# Fitting an antibody to a Phascolarctobacterium endonuclease domain

The target is an endonuclease domain-containing protein from the bacterium Phascolarctobacterium, and the sequence used here may cover just one domain. The site is mostly helical, with a short stretch of strand and several loops contributing.

Target sequence: MGFIEQNRDLLPYAKYLRKNMTKQEKHLWYDFLSKHRLKWYRQRIIGSYIVDFYCSKLKLVIEIDGGQHLQKNNLYCDNVRTLALQQEGIYVLRFMNSDIDYHFDYVCNEIEKNINERLEKCMDSISKKSPL

The binder is an antibody Fv, made of the variable domains of a heavy chain (HC) and a light chain (LC).

Starting design: VH: QVQLVQSGAEVKKPGSSVKVSCKASGGSFSKHAIHWVRQAPGQGLEWMGGIIAQYGQTDYNQRFKGRVTITADESTSTAYMELSSLRSEDTAVYYCARGKYPYEFHSELDYWGQGTLVTVSS VL: DIVMTQTPLSLSVTPGQPASISCRSSQSQLDSNGPAFYHWYLQKPGQSPQLLIYFAENRFSGVPDRFSGSGSGTDFTLKISRVEAEDVGVYYCMQVFDNIITFGQGTKLEIK

In silico complex, binder last:
Amino acid sequence: MGFIEQNRDLLPYAKYLRKNMTKQEKHLWYDFLSKHRLKWYRQRIIGSYIVDFYCSKLKLVIEIDGGQHLQKNNLYCDNVRTLALQQEGIYVLRFMNSDIDYHFDYVCNEIEKNINERLEKCMDSISKKSPL
Amino acid sequence: QVQLVQSGAEVKKPGSSVKVSCKASGGSFSKHAIHWVRQAPGQGLEWMGGIIAQYGQTDYNQRFKGRVTITADESTSTAYMELSSLRSEDTAVYYCARGKYPYEFHSELDYWGQGTLVTVSS
Amino acid sequence: DIVMTQTPLSLSVTPGQPASISCRSSQSQLDSNGPAFYHWYLQKPGQSPQLLIYFAENRFSGVPDRFSGSGSGTDFTLKISRVEAEDVGVYYCMQVFDNIITFGQGTKLEIK
């Protein structure tokens, strides 16, 4: 169960989303994630879902929720999506467009906090098995 | 592959209601959006609304607010569109169509039903 | 409300000649609520609509390569490099934005 099958019918959709990123997605990607020491992917297909940003090393998804996600129906879809990803061991970190627009330093710090916490768990396992 | 088969033509009086069915076969039903699109004689396509059955998620064209109800029955893979308070202007062919991607309202409509003529006359 | 405007509303084309159909969205602000999605459909006489182009530029399976789509922002174009008799019908652009679907008025293509 370590490999998550990707629905390849989603490839044109994922390509379109990468070519048509929102202002907030562009901001987070170009000003932070694309420069990051860990490898991040944009609009990554995981099973039947396309997630905004993904770090495979940490199984960490970052999603930016816009006005569409505030609608009742979209919030329900987001909850089902999150549960499906969690069953695959993926942690989902969510931000609003307004967080990106007005609190970008907070967003970056929160992402780094979650990265460091997950890396510490990984490094502790490696330290115990393979001391350097 | 996926096939959408709609209920037969109907003749209705003004003020009544109509409920058109759309049965899907040959693929996943509950995870895909089913949309309803109508076409009055000699006119263009007009989106009415859609549903993702598994979520119970619905979205409607505000033009039909309060008159259209879209439902689904997962056990029979059937979507329904009910239009109430019928007027002569509601005479149209009503199509159902499926969104290609699961869990998404904004995908292309890859399969279409054959259409159901609803005639509203006194 | 979003309005999708197609031009022209009617075309009469000699077989073998090109055709071009434009579609414009009244939606001017696309970035904060997610992208808008654009698709093209053909409704041949007496038939249900059929998908031609999805995500502005991708041909659907079985669609001849004489059909192409392009565009960005709010302006999109469907082109037929050489019109054939089987291409007659009404062409619709479709936008999806914020879970709402909007069709253009349609462009009727006829053979001279």
């Amino acid at each position: 169960m370590g490999f998550i099958e990707q629905n390849r019918d989603l490839l044109p959709y994922a390509k379109y989303l990468r070519k048509n990123m929102t202002k907030q997605e562009k901001h987070l990607w170009y000003d932070f994630l694309s420069k990051h020491r860990l490898k991040w992917y944009r609009q990554r297909i995981i099973g039947s879902y396309i997630v905004d940003f993904y770090c495979s090393k940490l199984k960490l998804v970052i999603e930016i929720d816009g006005g569409q996600h505030l609608q009742k129906n979209n919030l329900y879809c987001d909850n089902v999506r999150t549960l499906a990803l969690q069953q695959e061991g993926i942690y989902v970190l969510r931000f609003m467009n307004s967080d990106i627009d007005y609190h970008f330093d907070y967003v970056c710090n929160e992402i780094e906090k979650n990265i460091n916490e997950r890396l510490e768990k990984c490094m502790d396992s490696i330290s115990k098995k393979s001391p350097l | 592959q996926v096939q959408l088969v709609q209920s037969g033509a109907e003749v209705k009086k003004p003020g009544s209601s109509v409920k058109v069915s759309c049965k899907a076969s040959g693929g996943s039903f509950s995870k895909h959006a089913i949309h309803w699109v109508r076409q009055a004689p000699g006119q263009g396509l007009e989106w009415m609304g859609g549903i993702i059955a598994q979520y119970g998620q619905t979205d409607y064209n505000q033009r039909f607010k309060g008159r259209v109800t879209i439902t689904a029955d997962e056990s029979t893979s059937t979507a329904y569109m009910e239009l109430s308070s019928l007027r002569s202007e509601d005479t149209a062919v009503y199509y159902c169509a499926r969104g290609k991607y699961p869990y998404e309202f904004h995908s292309e409509l890859d399969y279409w039903g054959q259409g159901t003529l609803v005639t509203v006359s006194s | 409300d979003i309005v999708m405007t197609q031009t022209p509303l009617s075309l009469s084309v000699t077989p073998g000649q090109p055709a071009s159909i434009s579609c414009r969205s009244s939606q001017s602000q696309l970035d904060s609520n997610g992208p808008a999605f654009y698709h093209w459909y053909l409704q041949k006489p007496g038939q249900s609509p059929q998908l031609l182009i999805y995500f502005a530029e991708n041909r659907f399976s079985g669609v001849p390569d004489r059909f192409s789509g392009s565009g960005s922002g709010t302006d999109f174009t469907l082109k037929i490099s050489r019109v054939e008799a089987e291409d007659v019908g009404v062409y619709y652009c479709m936008q999806v934005f914020d879970n709402i679907i909007t069709f253009g008025q349609g462009t009727k293509l006829e053979i001279k």

Residues are numbered sequentially along each chain, and binder residues carry an HC or LC label. Every effect described comes from a computed assessment of a predicted structure, so neither structures nor outcomes are measured. Each variant is built on the best design so far, called the reference, and compared with it.

## The first light-chain loop

The first variant puts proline in place of LC Asp31, which grazes target Thr22 and Lys23. It ranks worse than the starting design, and the complex cannot be modelled with confidence. Proline restricts the backbone and removes an amide hydrogen, so it may distort the loop, though it also takes away a charge.

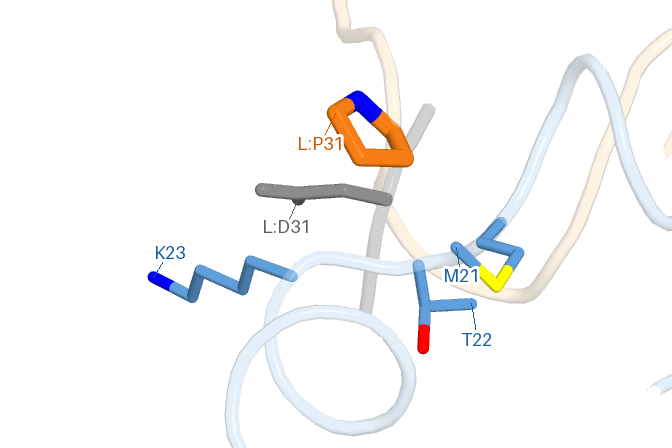
Proline in place of LC Asp31 near target Thr22 and Lys23, with the old side chain gray, the new one orange and the target's residues blue. Each close-up shows one of several predicted models, with close polar atoms joined by dashes; a bond that most other predictions lack is treated as absent in the text.

Asparagine in place of LC Asp31 alters the same glancing contact while keeping nearly the same shape. This is predicted to weaken binding, again without a dependable structure. Both substitutions remove a negative charge near target Lys23, so a lost attraction is a plausible shared explanation. The aspartate stays.

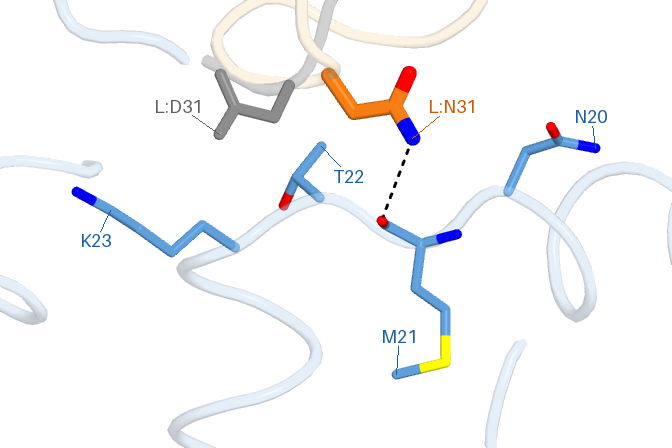
Asparagine in place of LC Asp31, beside target Asn20 through Lys23.

## The heavy chain around target Tyr13

Next comes tyrosine in place of HC Glu104, a residue of the third heavy-chain loop that lies against target Tyr13 and hydrogen bonds to it. The variant ranks better and becomes the reference. The new ring rests against target Tyr13 and Tyr49, and the residue hydrogen bonds to the backbone of target Ile50. Elsewhere, HC Tyr103 meets target Ser48, and HC Gln57 gains a hydrogen bond to the backbone of target Asn73. Tyrosine probably suits this spot because it bridges helix and strand, offering a ring to its aromatic neighbours and a polar tip to the backbone.

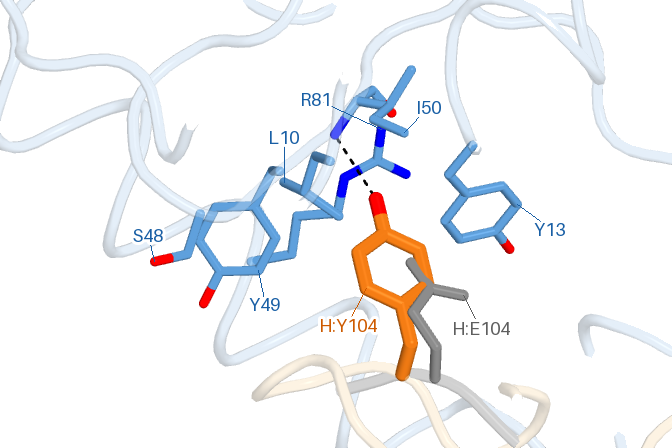
Tyrosine in place of HC Glu104, among target Tyr13, Tyr49 and Ile50.

In the same loop, glutamate goes in place of HC His106, which now only brushes target Tyr13. The ranking hardly moves, and histidine is retained. The glutamate finds no lasting partner, and HC Gln57 loses hydrogen bonds to target Asn74 and the Asn73 backbone. Neither those bonds nor the histidine's light contact seems decisive.

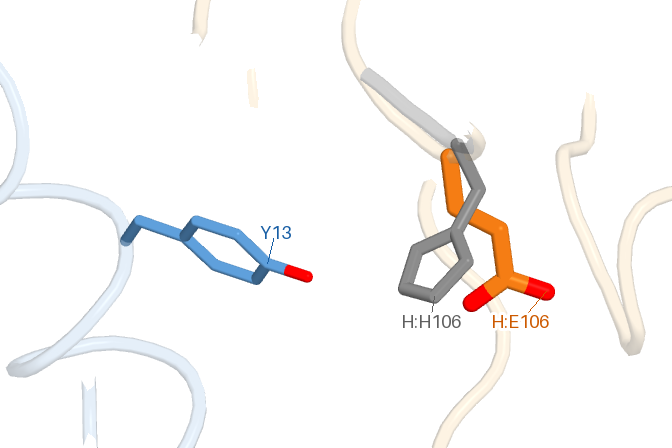
Glutamate in place of HC His106, next to target Tyr13.

## Polar contacts on both chains

One variant combines leucine in place of HC Asp59 with aspartate in place of LC Ser32. The original aspartate skims target Asn73, while the serine's backbone hydrogen bonds to target Asn97. Together they rank worse than the reference. The leucine makes no consistent contact, and the new aspartate sits close to another negative charge, target Asp101. HC Tyr104 picks up contact with target Lys72, but HC Gln57 loses its bonds to target Asn73 and Asn74. Charge repulsion is a reasonable suspect, although the two substitutions cannot be separated.

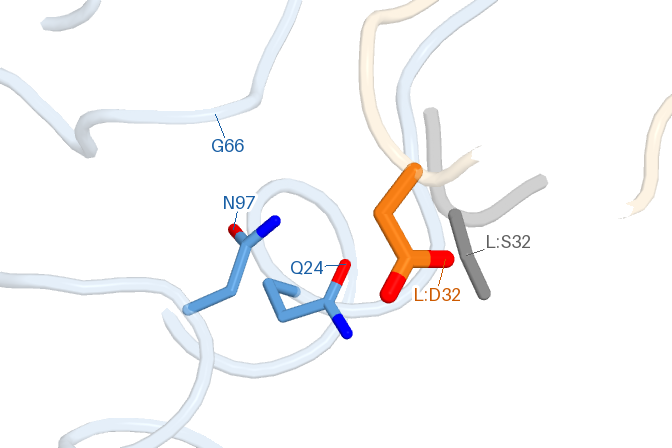
Aspartate in place of LC Ser32, with target Gln24, Gly66 and Asn97.

Tyrosine in place of LC Glu57 changes a residue of the second light-chain loop that forms a salt bridge with target Lys19. Predicted binding is far weaker, and no reliable arrangement of the complex emerges. A neutral ring cannot supply the charge that pairs with lysine, which likely accounts for the drop, though its bulk may also matter.

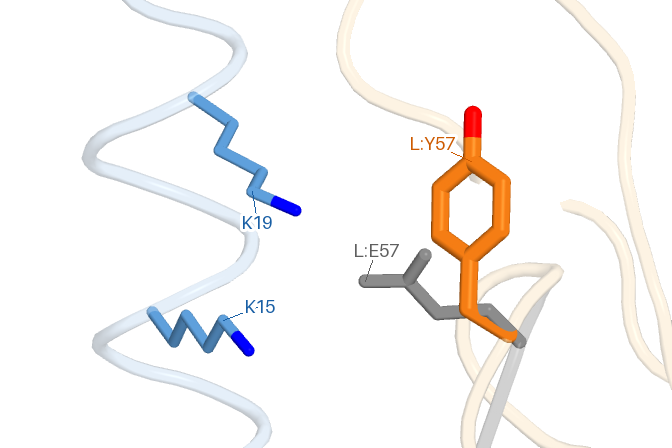
Tyrosine in place of LC Glu57, overlaid on the reference's pose near target Lys15 and Lys19.

## Along the helix at target Pro12 and Tyr13

The next variant has valine in place of HC Tyr104 and leucine in place of LC Tyr54. The heavy-chain tyrosine spans target Tyr13, Tyr49 and Ile50, while the light-chain one, a framework residue, leans on target Pro12. This pair ranks far worse, leaving the structure uncertain. Valine is probably too short to bridge helix and strand, and its side chain cannot hydrogen bond, but losing either ring could contribute.

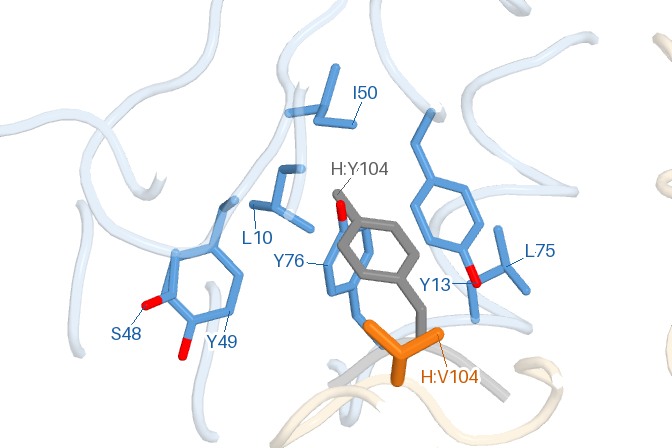
Valine in place of HC Tyr104, shown with target Tyr13, Tyr49 and Ile50.

Glutamine in place of HC Tyr104 and phenylalanine in place of LC Tyr54 alter those same contacts. The combination is predicted to weaken binding. Phenylalanine still covers target Pro12, and glutamine touches and hydrogen bonds to target Tyr13, much as the original glutamate did. Its links to target Tyr49 and Ile50 are missing, however, as is the bond from HC Gln57 to the target Asn73 backbone. The lost reach to the strand is the likelier cause, though the light-chain substitution is not tested alone.

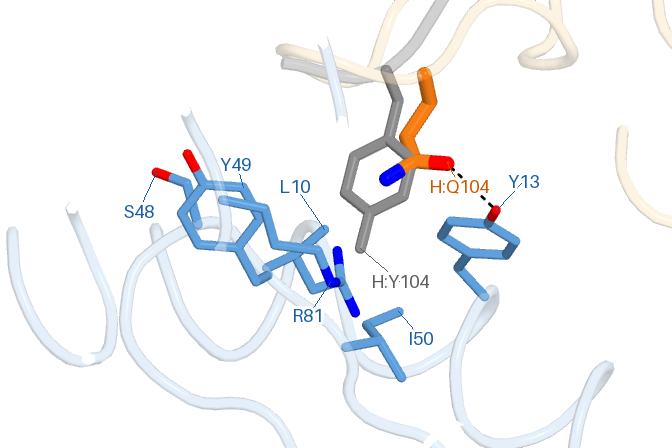
Glutamine in place of HC Tyr104, with target Tyr13, Tyr49, Ile50 and Arg81.

Another pairing puts tyrosine in place of HC Lys100, which has no stable target contact in the reference, and lysine in place of LC Tyr54, the neighbour of target Pro12. It falls far down the ranking, and its contacts cannot be read with confidence. Aromatic rings stack well against proline, so a flexible, charged lysine may be a poor replacement. The added heavy-chain ring could also be responsible.

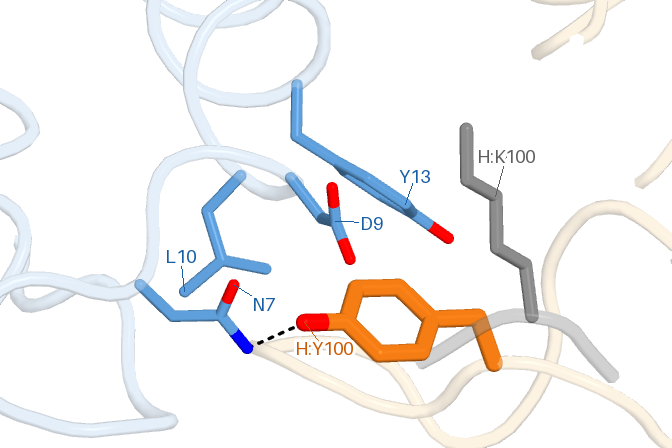
Tyrosine in place of HC Lys100, near target Asp9, Leu10 and Tyr13.

## Loops facing target Asn97 and the helix

Tyrosine in place of LC Ser32 revisits the residue whose backbone bonds to target Asn97. The variant ranks worse. The tyrosine settles on no target residue, HC Tyr55 loses contact with target Cys77, and HC Gln57 loses its bond to target Asn74. Neither aspartate nor tyrosine preserves the serine's backbone bond, suggesting that a small side chain helps this loop sit close.

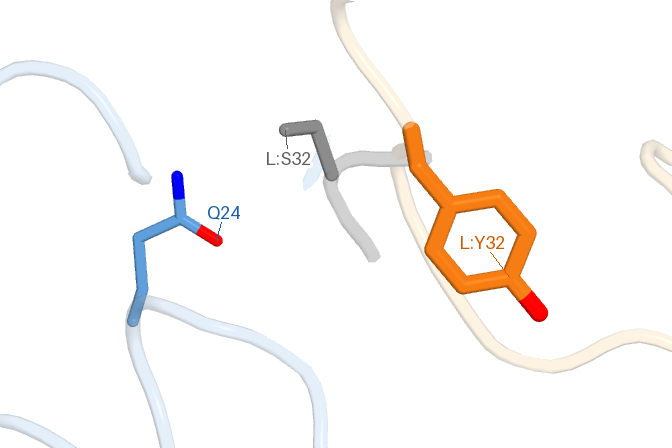
Tyrosine in place of LC Ser32, beside target Gln24.

Serine in place of HC Tyr104 changes only the residue joining target Tyr13 to Tyr49 and Ile50. Binding is predicted to weaken sharply, with no trustworthy model of the complex. Serine keeps a hydroxyl but lacks the ring and its reach. Across the residues tried here, the pattern suggests that length helps and a long aromatic side chain helps most.

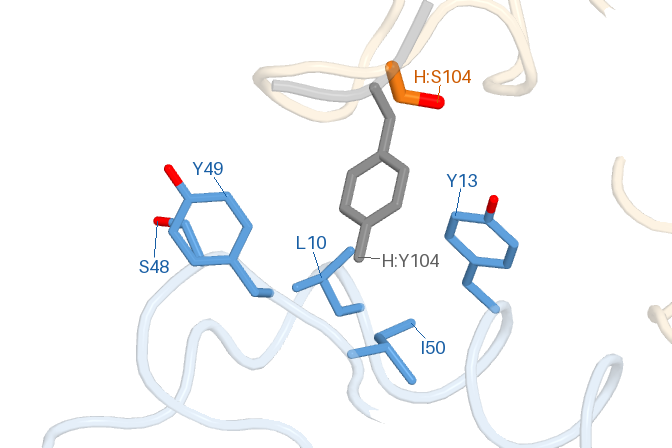
Serine in place of HC Tyr104, overlaid on the reference's pose with target Tyr13, Tyr49 and Ile50.

Aspartate in place of LC Asn58 adds a charge to a residue just within reach of target Pro12. It ranks far worse. The aspartate has no persistent contact, and HC Gln57 loses its bonds to target Asn73 and Asn74. The contacts do not explain so large a drop, since the same bonds disappear with little effect when HC His106 is replaced.

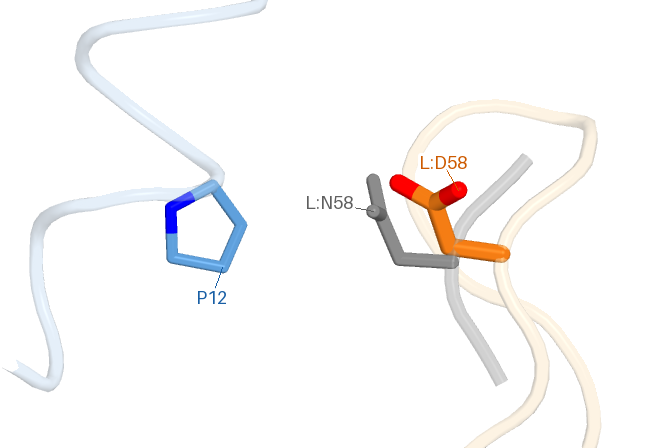
Aspartate in place of LC Asn58, near target Pro12.

## The margins of the heavy-chain loops

Proline in place of HC Glu108 alters a third-loop residue with no regular target partner. This is predicted to strengthen binding, and the proline joins HC Tyr104 in the reference. It makes no steady contact itself, but HC Tyr104 gains a hydrogen bond to target Arg81. The benefit is presumably indirect, arising from a stiffer loop or the removal of a charge.

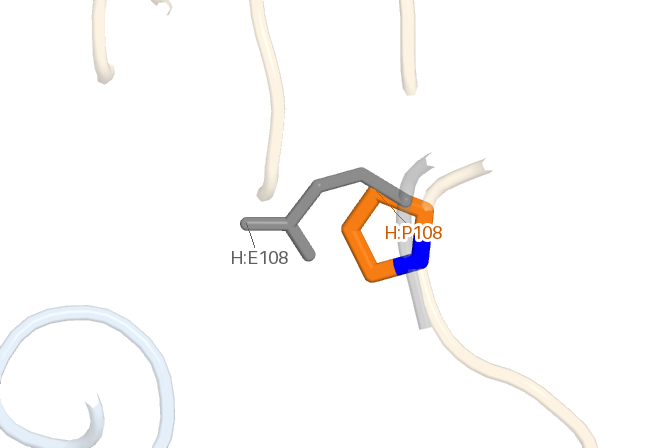
Proline in place of HC Glu108, with no target residue close enough to be drawn.

In the second heavy-chain loop, serine goes in place of HC Thr58, which lightly touches target Asn73. The variant ranks about level with the reference, so threonine remains. Serine does not hold that contact, suggesting that threonine's extra methyl group contributes little.

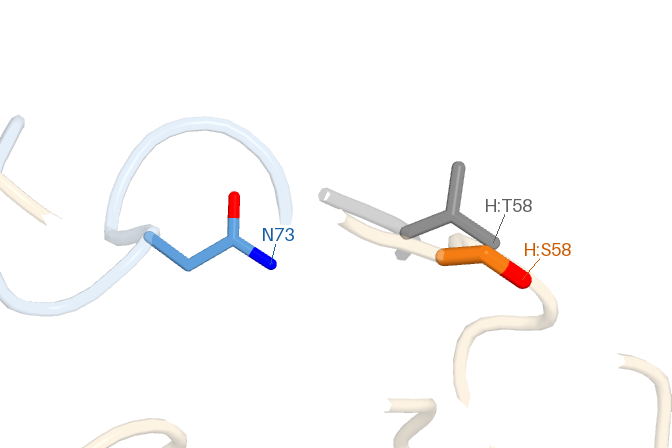
Serine in place of HC Thr58, next to target Asn73.

## The second and third light-chain loops

Isoleucine in place of LC Ala56 comes together with isoleucine in place of LC Phe97. The alanine just reaches target Tyr16, while the phenylalanine has no sustained target contact. The variant ranks better, and both substitutions are carried forward. LC Ile56 now nestles against target Tyr16, whereas LC Ile97 still lacks a partner. In addition, LC Gln29 hydrogen bonds to the backbone of target Asn20 and Met21, and LC Asn33 meets target Gly66. Fuller hydrophobic packing against the tyrosine is a plausible reason, but neither isoleucine can be credited alone.

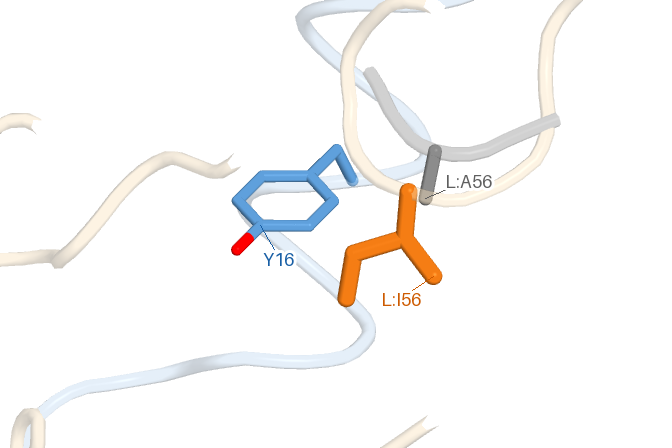
Isoleucine in place of LC Ala56, beside target Tyr16.

Threonine in place of LC Asn99 changes a third-loop residue that rests against target Gln68. Predicted binding is essentially unchanged, and asparagine is kept. The threonine contacts target Leu70 instead, apparently trading one modest interaction for another.

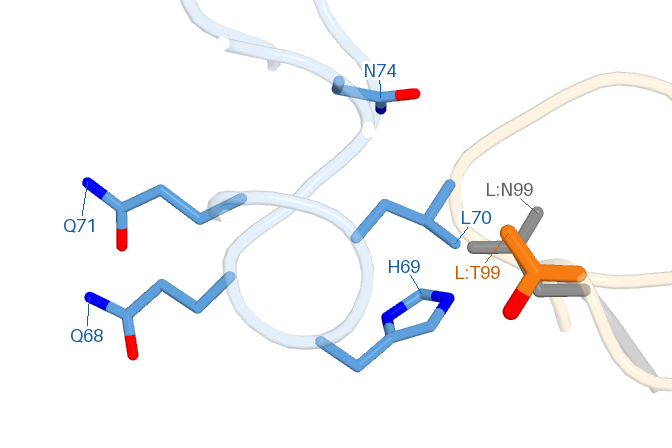
Threonine in place of LC Asn99, with target Gln68, Leu70 and Asn74.

## The whole interface

The best design carries HC Tyr104, HC Pro108, LC Ile56 and LC Ile97. It ranks far better than the start, and its interface is modelled with confidence.

Final design: VH: QVQLVQSGAEVKKPGSSVKVSCKASGGSFSKHAIHWVRQAPGQGLEWMGGIIAQYGQTDYNQRFKGRVTITADESTSTAYMELSSLRSEDTAVYYCARGKYPYYFHSPLDYWGQGTLVTVSS VL: DIVMTQTPLSLSVTPGQPASISCRSSQSQLDSNGPAFYHWYLQKPGQSPQLLIYFIENRFSGVPDRFSGSGSGTDFTLKISRVEAEDVGVYYCMQVIDNIITFGQGTKLEIK

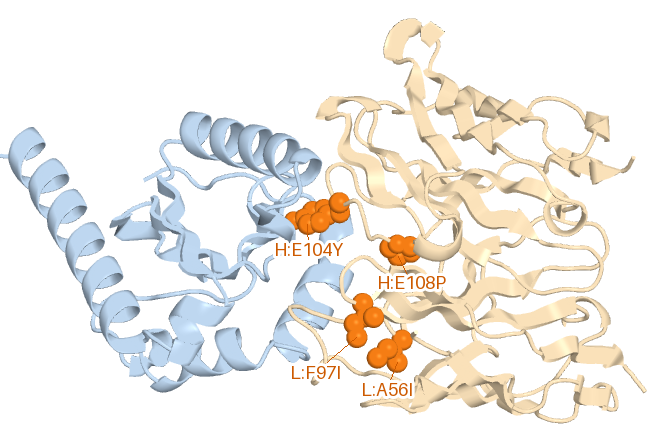
The final complex, with the target pale blue, the binder pale orange and the side chains that differ from the start as orange spheres.

The predictions favor a binder that covers target Pro12, Tyr13, Tyr16 and Leu17 with aromatic and hydrophobic side chains, here HC Tyr101, LC Phe37, LC Phe55 and LC Ile56. The clearest preference is for tyrosine at HC position 104, which ties target Tyr13 to the Ile50 backbone and Arg81, perhaps helped by HC Pro108. HC Tyr103 lies against target Ser48 and Tyr49, while HC Tyr55 and HC Gln57 engage the helix running through target Asn73 to Val80.

Around that core, the predictions favor acidic residues at LC positions 57 and 31, near target Lys19 and Lys23, along with small LC Ser32 and neutral LC Asn58. They disfavor short side chains at HC position 104, bulk and possibly negative charge at LC position 32, and aspartate at LC position 58. Keeping LC Tyr54 is the cautious choice, since every variant replacing it ranks worse, though always alongside another substitution.